Biochemist: How does a helical minibinder cover a greasy patch while accommodating the arginines and tyrosines around it? That is the problem posed by the XisI protein from Herpetosiphon.

The target sequence is: MAMPCPDTLGACTMQTVFDREQQQYMVVVAGWHGQHRIHQCLVHIAYHDERVWIHCDHTIHGIPERLIAAGIPASRILQVFPLASLRIP

The starting binder is: QNRLFLAFLKGLSRRAVYRLMKQAIRQGNVEEAERALRELLRQGGSISFTEMAYLIIDVIAAIISQKERRQ

Co-folded model of the target and the binder:
Amino acid sequence: MAMPCPDTLGACTMQTVFDREQQQYMVVVAGWHGQHRIHQCLVHIAYHDERVWIHCDHTIHGIPERLIAAGIPASRILQVFPLASLRIP
Amino acid sequence: QNRLFLAFLKGLSRRAVYRLMKQAIRQGNVEEAERALRELLRQGGSISFTEMAYLIIDVIAAIISQKERRQ
Repeated sequence: MAMPCPDTLGACTMQTVFDREQQQYMVVVAGWHGQHRIHQCLVHIAYHDERVWIHCDHTIHGIPERLIAAGIPASRILQVFPLASLRIP
Repeated sequence: QNRLFLAFLKGLSRRAVYRLMKQAIRQGNVEEAERALRELLRQGGSISFTEMAYLIIDVIAAIISQKERRQ
């Protein structure tokens, strides 16, 4: 089953898990959509070896563009397989 | 810890917190941006998941960009 993020914050919340010591940045969606428990990673970004590693991206494919806009060179941005970038917006 | 700034944020409307967050990002004040983001998440409200996700990504980008400058 595809696990797209709902477009509203209804019965779900977005929670951040930022660990600056380990350079791990996660966004988790948790809550309920109807009777279904929602608990999934929306975004997982790691920074190490002078590179930004995108481990999970269930957004509308905006992470690399926003990282570049913030001044991070495209050559330092890596999307890690499996195919998180193929998620449907 | 800037607990006084967090208390100040809790007295602001969601729109005011949003504006402070964007200003902090533009100014490179990553600490203020993260605190404002946490307040937006606490307030919740009418912000869509898509818009909230992009705000969070902008703060992550600012944190990482700050780390690159300090190398």

Structural biologist: The binder lays its fourth helix across the target's strands and an adjoining helix, with support from its third. All the structures and binding effects we discuss are computed, with no experimental measurement behind them.

Biochemist: Binder Ser65, in the fourth helix, hydrogen-bonds to the backbone of target Ala70. Explain what Ser65Ile does to binding.

Structural biologist: It enhances predicted binding, and this mutant becomes the running best. Isoleucine gives up the hydrogen bond and rests against target Ile72, suggesting that this spot prefers a nonpolar partner.

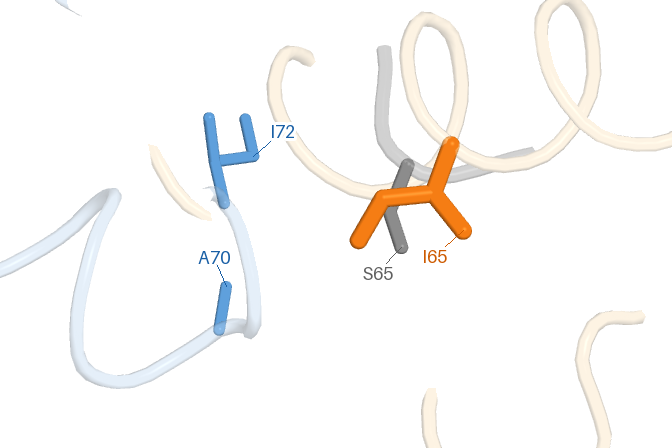
Ser65Ile beside target Ala70 and Ile72, with the old side chain gray, the new one orange and target residues blue. Throughout, dashed lines are the polar contacts of just the one model drawn; the text follows the consensus of the predictions, so the two can differ.

Biochemist: Binder Val30 grazes target Arg20, Phe49 lies against target Met14 and its neighbors, and Glu68 bonds with target Tyr47 and Arg76. Do Val30Ala, Phe49Tyr and Glu68Lys together reduce affinity?

Structural biologist: No, predicted affinity seems steady, and the running best stays. Ala30 and Tyr49 make backbone hydrogen bonds to target Arg20 and Asp7, respectively, while Lys68 finds no lasting partner. Gains and losses may cancel.

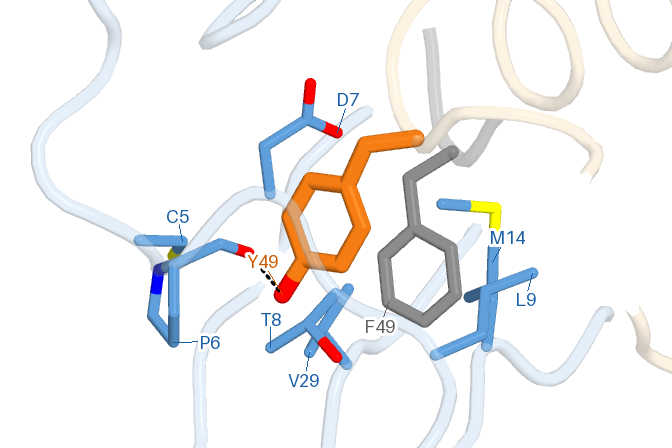
Phe49Tyr with target Pro6, Asp7, Leu9 and Met14.

Biochemist: How would binding shift with Glu68Met alone, replacing the glutamate that hydrogen-bonds to target Tyr47 and forms a salt bridge with Arg76?

Structural biologist: It is predicted to strengthen, so Met68 is carried forward. Methionine still lies against target Tyr47, which now also meets binder Lys67 and Gln71. Covering that ring may be worth more than a salt bridge competing with water.

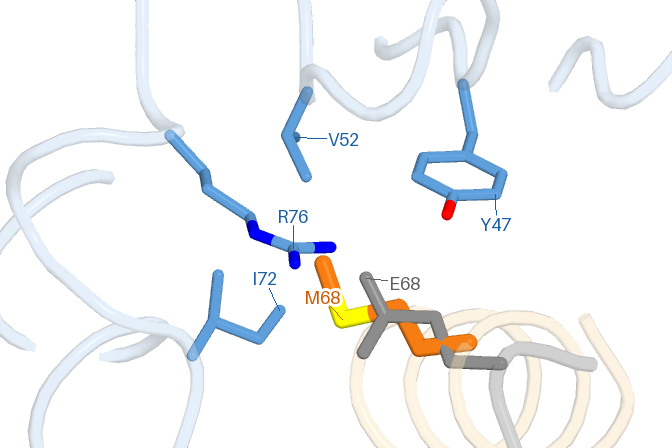
Glu68Met with target Tyr47, Val52, Ile72 and Arg76.

Biochemist: Binder Glu31 pairs with target Arg20, Leu41 brushes target Met14 and Thr16, and Ile60 nestles among target Phe18, Tyr25 and Ile45. Would the Glu31Met, Leu41Phe, Ile60Val mutant bind less well than the running best?

Structural biologist: Yes, far less well in the predictions. The salt bridge disappears, Phe41 reaches target Met3 and Met14, and Val60 keeps the same partners with one carbon fewer. Looser filling could contribute, though no mutation is isolated.

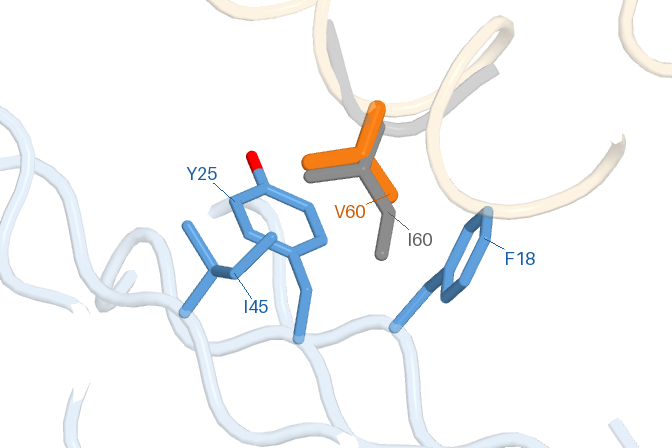
Ile60Val with target Phe18, Tyr25 and Ile45.

Biochemist: Binder Ile56 sits over the target's strands at Met14, Thr16, Phe18 and Val27. Explain what Ile56Leu does.

Structural biologist: It greatly impairs predicted binding. Leucine retains only target Met14 and Val27, and binder Ala53 loses touch with Met14. The volume is the same, so branching farther from the backbone probably fits this surface poorly.

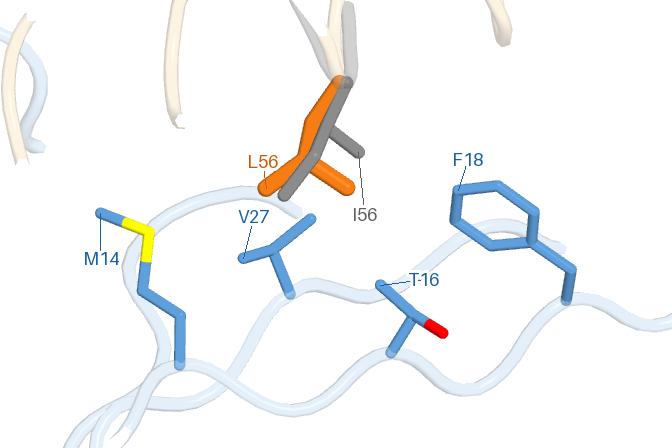
Ile56Leu with target Met14, Thr16, Phe18 and Val27.

Biochemist: Binder Phe49, early in the fourth helix, touches target Cys12, Thr13 and Met14. Does Phe49Leu reduce affinity?

Structural biologist: No, computed affinity seems steady, and the mutation is not kept. Leucine holds on to target Met14 and picks up Cys5 and Asp7 through Leu9, including a backbone hydrogen bond. An aromatic ring appears dispensable here.

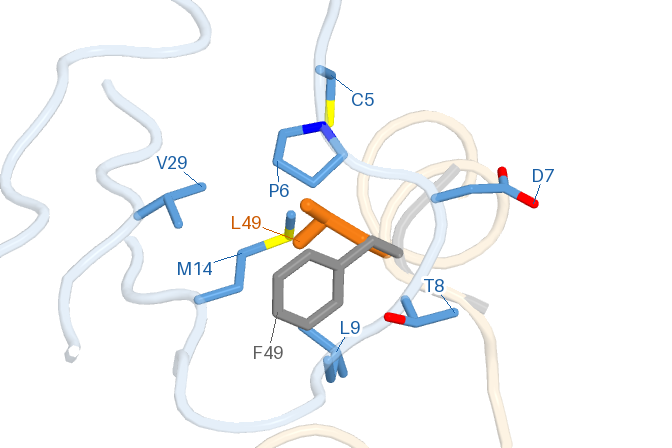
Phe49Leu with target Cys5, Asp7, Thr8, Leu9 and Met14.

Biochemist: Binder Phe49 and Ile56 share target Met14, while Thr50 touches the target's loop residue Ile60. How would binding shift with Phe49Arg, Thr50Glu and Ile56Ala?

Structural biologist: It is expected to strengthen, and all three join the running best. Arg49 keeps target Met14, and Ala56 only skims the strands. Glu50 lies against target Thr59 and Ile60, and both it and binder Tyr54 hydrogen-bond to that isoleucine's backbone, though Tyr54 loses two other bonds. The rearranged grip on the loop may help, but the credit cannot be divided.

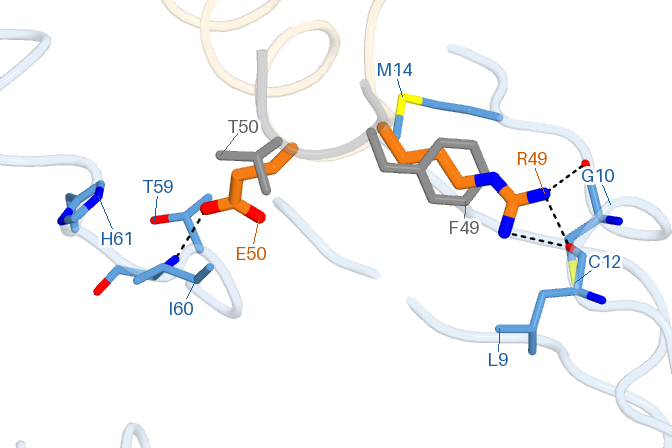
Phe49Arg and Thr50Glu with target Met14, Thr59, Ile60 and His61.

Biochemist: Binder Leu37 and Ile60 both touch target Phe18, and Arg49 touches target Met14. Would the Leu37Ala, Arg49Ile, Ile60Val mutant bind less well?

Structural biologist: Yes, it is predicted to bind much less well. Ala37 loses contact, Ile49 moves to target Pro6 through Leu9, and Val60 keeps its neighbors. Binder Ile63 also leaves target Phe18, so thinner packing around that ring is a plausible cause.

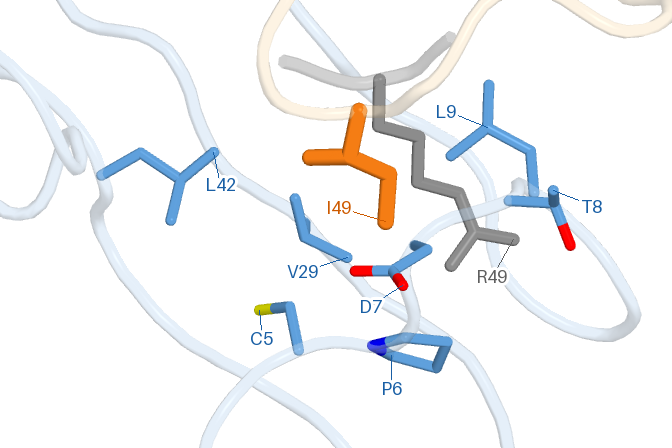
Arg49Ile with target Pro6, Asp7, Thr8 and Leu9.

Biochemist: Binder Leu37 meets target Phe18, Asp58 pairs with target Arg66, and Ala61 grazes target Leu67, Ala70 and Ile72. Explain what Leu37Ile, Asp58Trp and Ala61Glu do together.

Structural biologist: They severely impair predicted binding. The binder's placement is too uncertain to describe new contacts. Removing a salt bridge while pushing a charge toward nonpolar residues could be responsible, but that is conjecture.

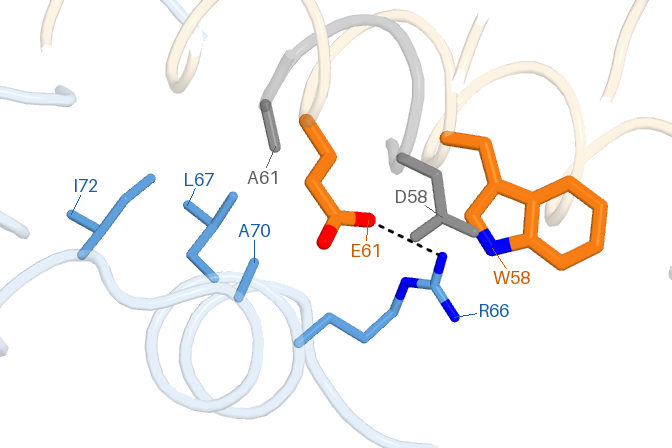
Ala61Glu and Asp58Trp with target Arg66, Leu67, Ala70 and Ile72.

Biochemist: In the binder's third helix, Glu34 touches target Phe18 and forms a salt bridge with Arg20. Does Glu34Gly reduce affinity?

Structural biologist: No, modelled affinity seems steady, and Glu34 stays. Glycine loses both contacts, while binder Gln66 gains a hydrogen bond to target Arg20, which may compensate.

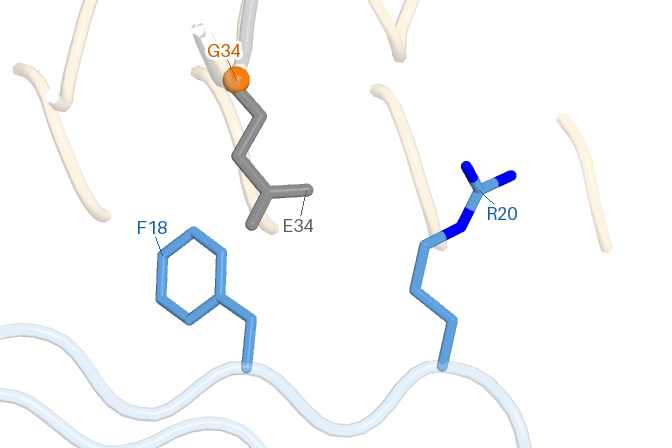
Glu34Gly with target Phe18 and Arg20.

Biochemist: Binder Leu37 covers target Phe18, Glu50 holds target Thr59 and Ile60, and Met68 meets target Tyr47 and Arg76. How would binding shift with Leu37Ala, Glu50Tyr and Met68Phe?

Structural biologist: It would likely weaken sharply, by the predictions. Phe68 adds target Ile72 and Pro73, but Ala37 loses contact and Tyr50 lacks the hydrogen bond to the loop backbone. Those losses may outweigh the added packing, or the new rings may fit poorly.

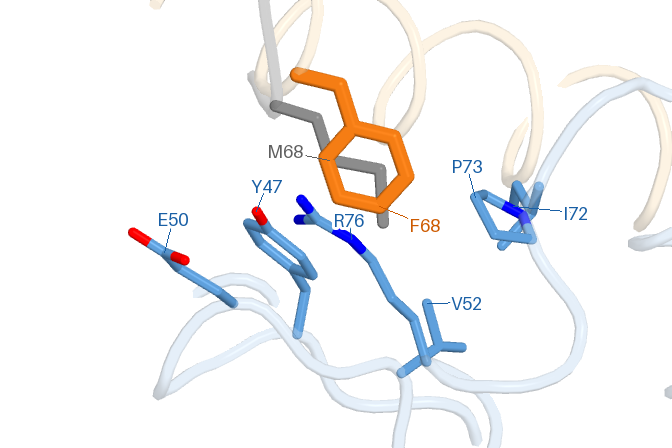
Met68Phe with target Tyr47, Ile72, Pro73 and Arg76.

Biochemist: Binder Val30 makes a backbone hydrogen bond to target Arg20, Tyr54 bonds to the backbone of target Ile60 and His61, and binder Ile60 sits among target Phe18, Tyr25 and Ile45. Would the Val30Tyr, Tyr54Leu, Ile60Phe mutant bind less well?

Structural biologist: Yes, far less well, as modelled. Tyr30 merely brushes target Arg20, Leu54 loses the loop hydrogen bonds, and Phe60 trades target Ile45 for Met26, Val27 and Val43. Either the missing hydroxyl or the extra central bulk could be costly.

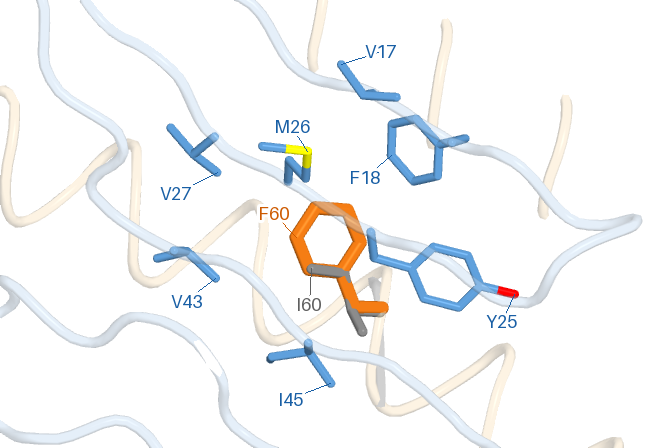
Ile60Phe with target Phe18, Tyr25, Val27, Val43 and Ile45.

Biochemist: Binder Ile57 touches target Val43, Ile63, Arg66 and Leu67. With binder Leu37 on target Phe18 and Tyr54 on the loop, explain what Leu37Pro, Tyr54Leu and Ile57Leu do.

Structural biologist: They greatly impair computed binding. Pro37 leaves target Phe18, Leu54 keeps only target Arg66, and Leu57 loses target Leu67. Proline may also distort the third helix, so several causes are possible.

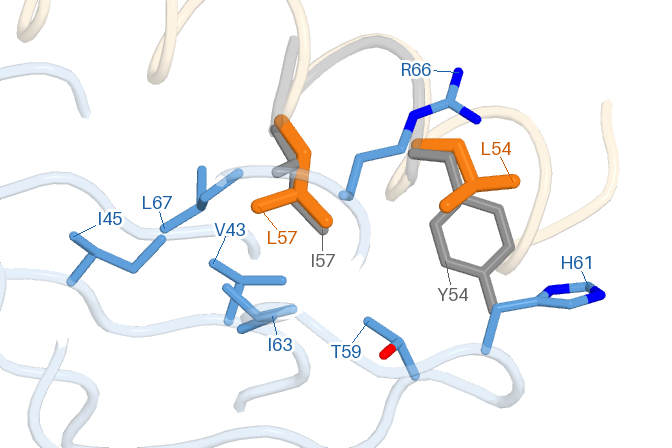
Ile57Leu and Tyr54Leu with target Val43, His61, Ile63, Arg66 and Leu67.

Biochemist: Does Glu34Asp, shortening the binder side chain that meets target Phe18 and Arg20, reduce affinity?

Structural biologist: No, predicted affinity seems steady, leaving the running best in place. Aspartate keeps the ring contact but loses the salt bridge. As with glycine, that bridge appears expendable.

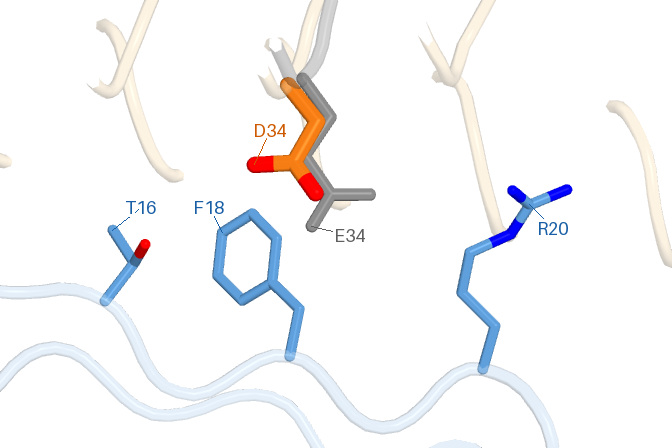
Glu34Asp with target Thr16, Phe18 and Arg20.

Biochemist: Binder Glu50 lies against target Thr59 and Ile60, bonding to the latter's backbone. How would binding shift with Glu50Asn?

Structural biologist: It is not expected to shift, and Glu50 remains. Asparagine still touches target Ile60 and bonds to its backbone, suggesting that hydrogen bonding matters more here than charge.

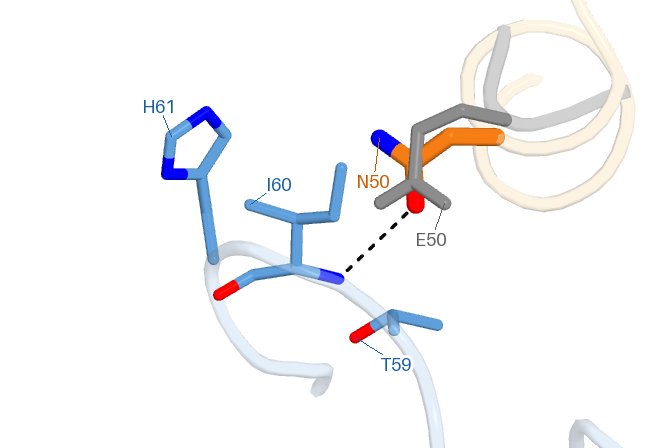
Glu50Asn with target Thr59, Ile60 and His61.

Biochemist: Binder Ala53 hardly reaches target Met14 and Thr59. Would the Ala53Leu mutant bind less well than the running best?

Structural biologist: No, about as well by prediction, and it is not kept. Leucine settles against target Met14, Val27, Leu42 and Thr59. There seems to be room, but the contacts do not explain why filling it brings no gain.

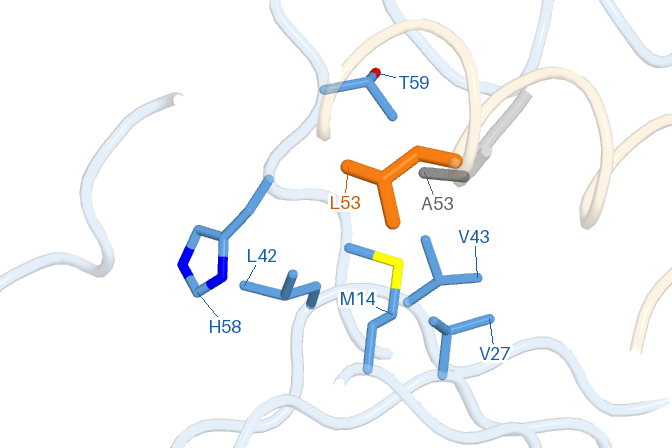
Ala53Leu with target Met14, Val27, Leu42 and Thr59.

Biochemist: Binder Ile63 rests on target Phe18, Arg20 and Tyr25. Explain what Ile63Asp does.

Structural biologist: It leaves predicted binding about the same, so isoleucine stays. Aspartate gives up target Phe18 but hydrogen-bonds to Tyr25 and pairs with Arg20, which loses its bridge to binder Glu34. It looks like an even exchange.

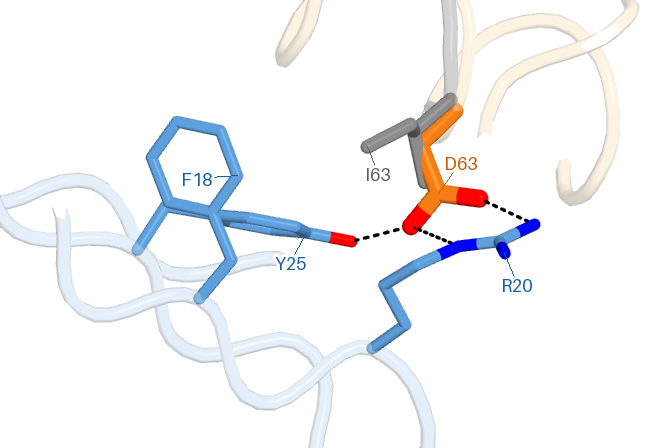
Ile63Asp with target Phe18, Arg20 and Tyr25.

Biochemist: Binder Arg38 grazes target Thr16, Glu51 has no lasting target partner, and Ile63 has those same three neighbors. Do Arg38Tyr, Glu51Asp and Ile63Met reduce affinity?

Structural biologist: No, computed affinity seems steady, and none is kept. Tyr38 only skims the target, Asp51 stays free, and Met63 keeps all three partners, which probably explains the lack of change.

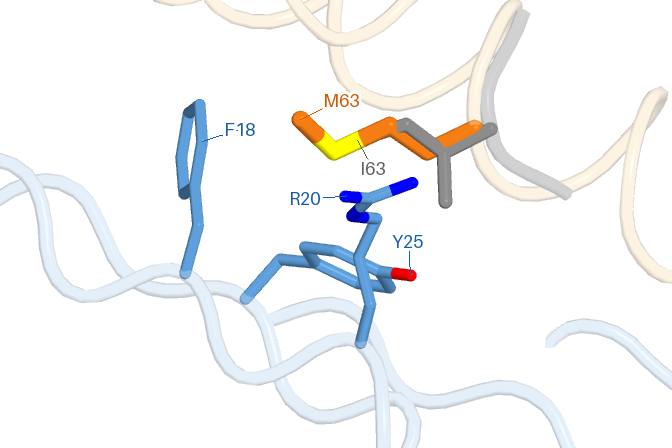
Ile63Met with target Phe18, Arg20 and Tyr25.

Biochemist: Which design is best overall?

Structural biologist: The one carrying Phe49Arg, Thr50Glu, Ile56Ala, Ser65Ile and Glu68Met. It is predicted to bind far better than the start, with a confidently modelled interface.

Its sequence is: QNRLFLAFLKGLSRRAVYRLMKQAIRQGNVEEAERALRELLRQGGSISREEMAYLAIDVIAAIIIQKMRRQ

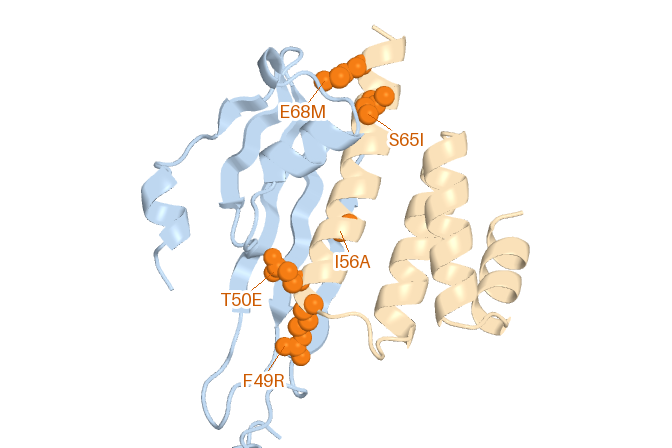
The final complex, with the target pale blue, the binder pale orange and side chains that differ from the start as orange spheres.

Biochemist: So what does this target want from a binder?

Structural biologist: The predictions favor a nonpolar face on the fourth helix. Binder Ile57, Ile60 and Ile64 cover the target's strands and adjoining helix, while Ile65 and Met68, each beneficial as a single mutation, extend that face over target Ile72 and Tyr47. Binder Leu37 helps cover target Phe18. At the edge, the favored design has hydrogen-bonding side chains at binder positions 50 and 54 for the target's loop backbone, and Asp58 opposite target Arg66. Binder positions 34, 49, 53 and 63 tolerate other side chains.

The clearest thing to avoid is leucine at binder position 56, although alanine is accommodated there alongside other mutations. The predictions also disfavor combinations that shrink binder Leu37, resize its Ile60, replace Tyr54 with leucine, or put tryptophan at 58 and a charge at 61, though none of those changes is isolated.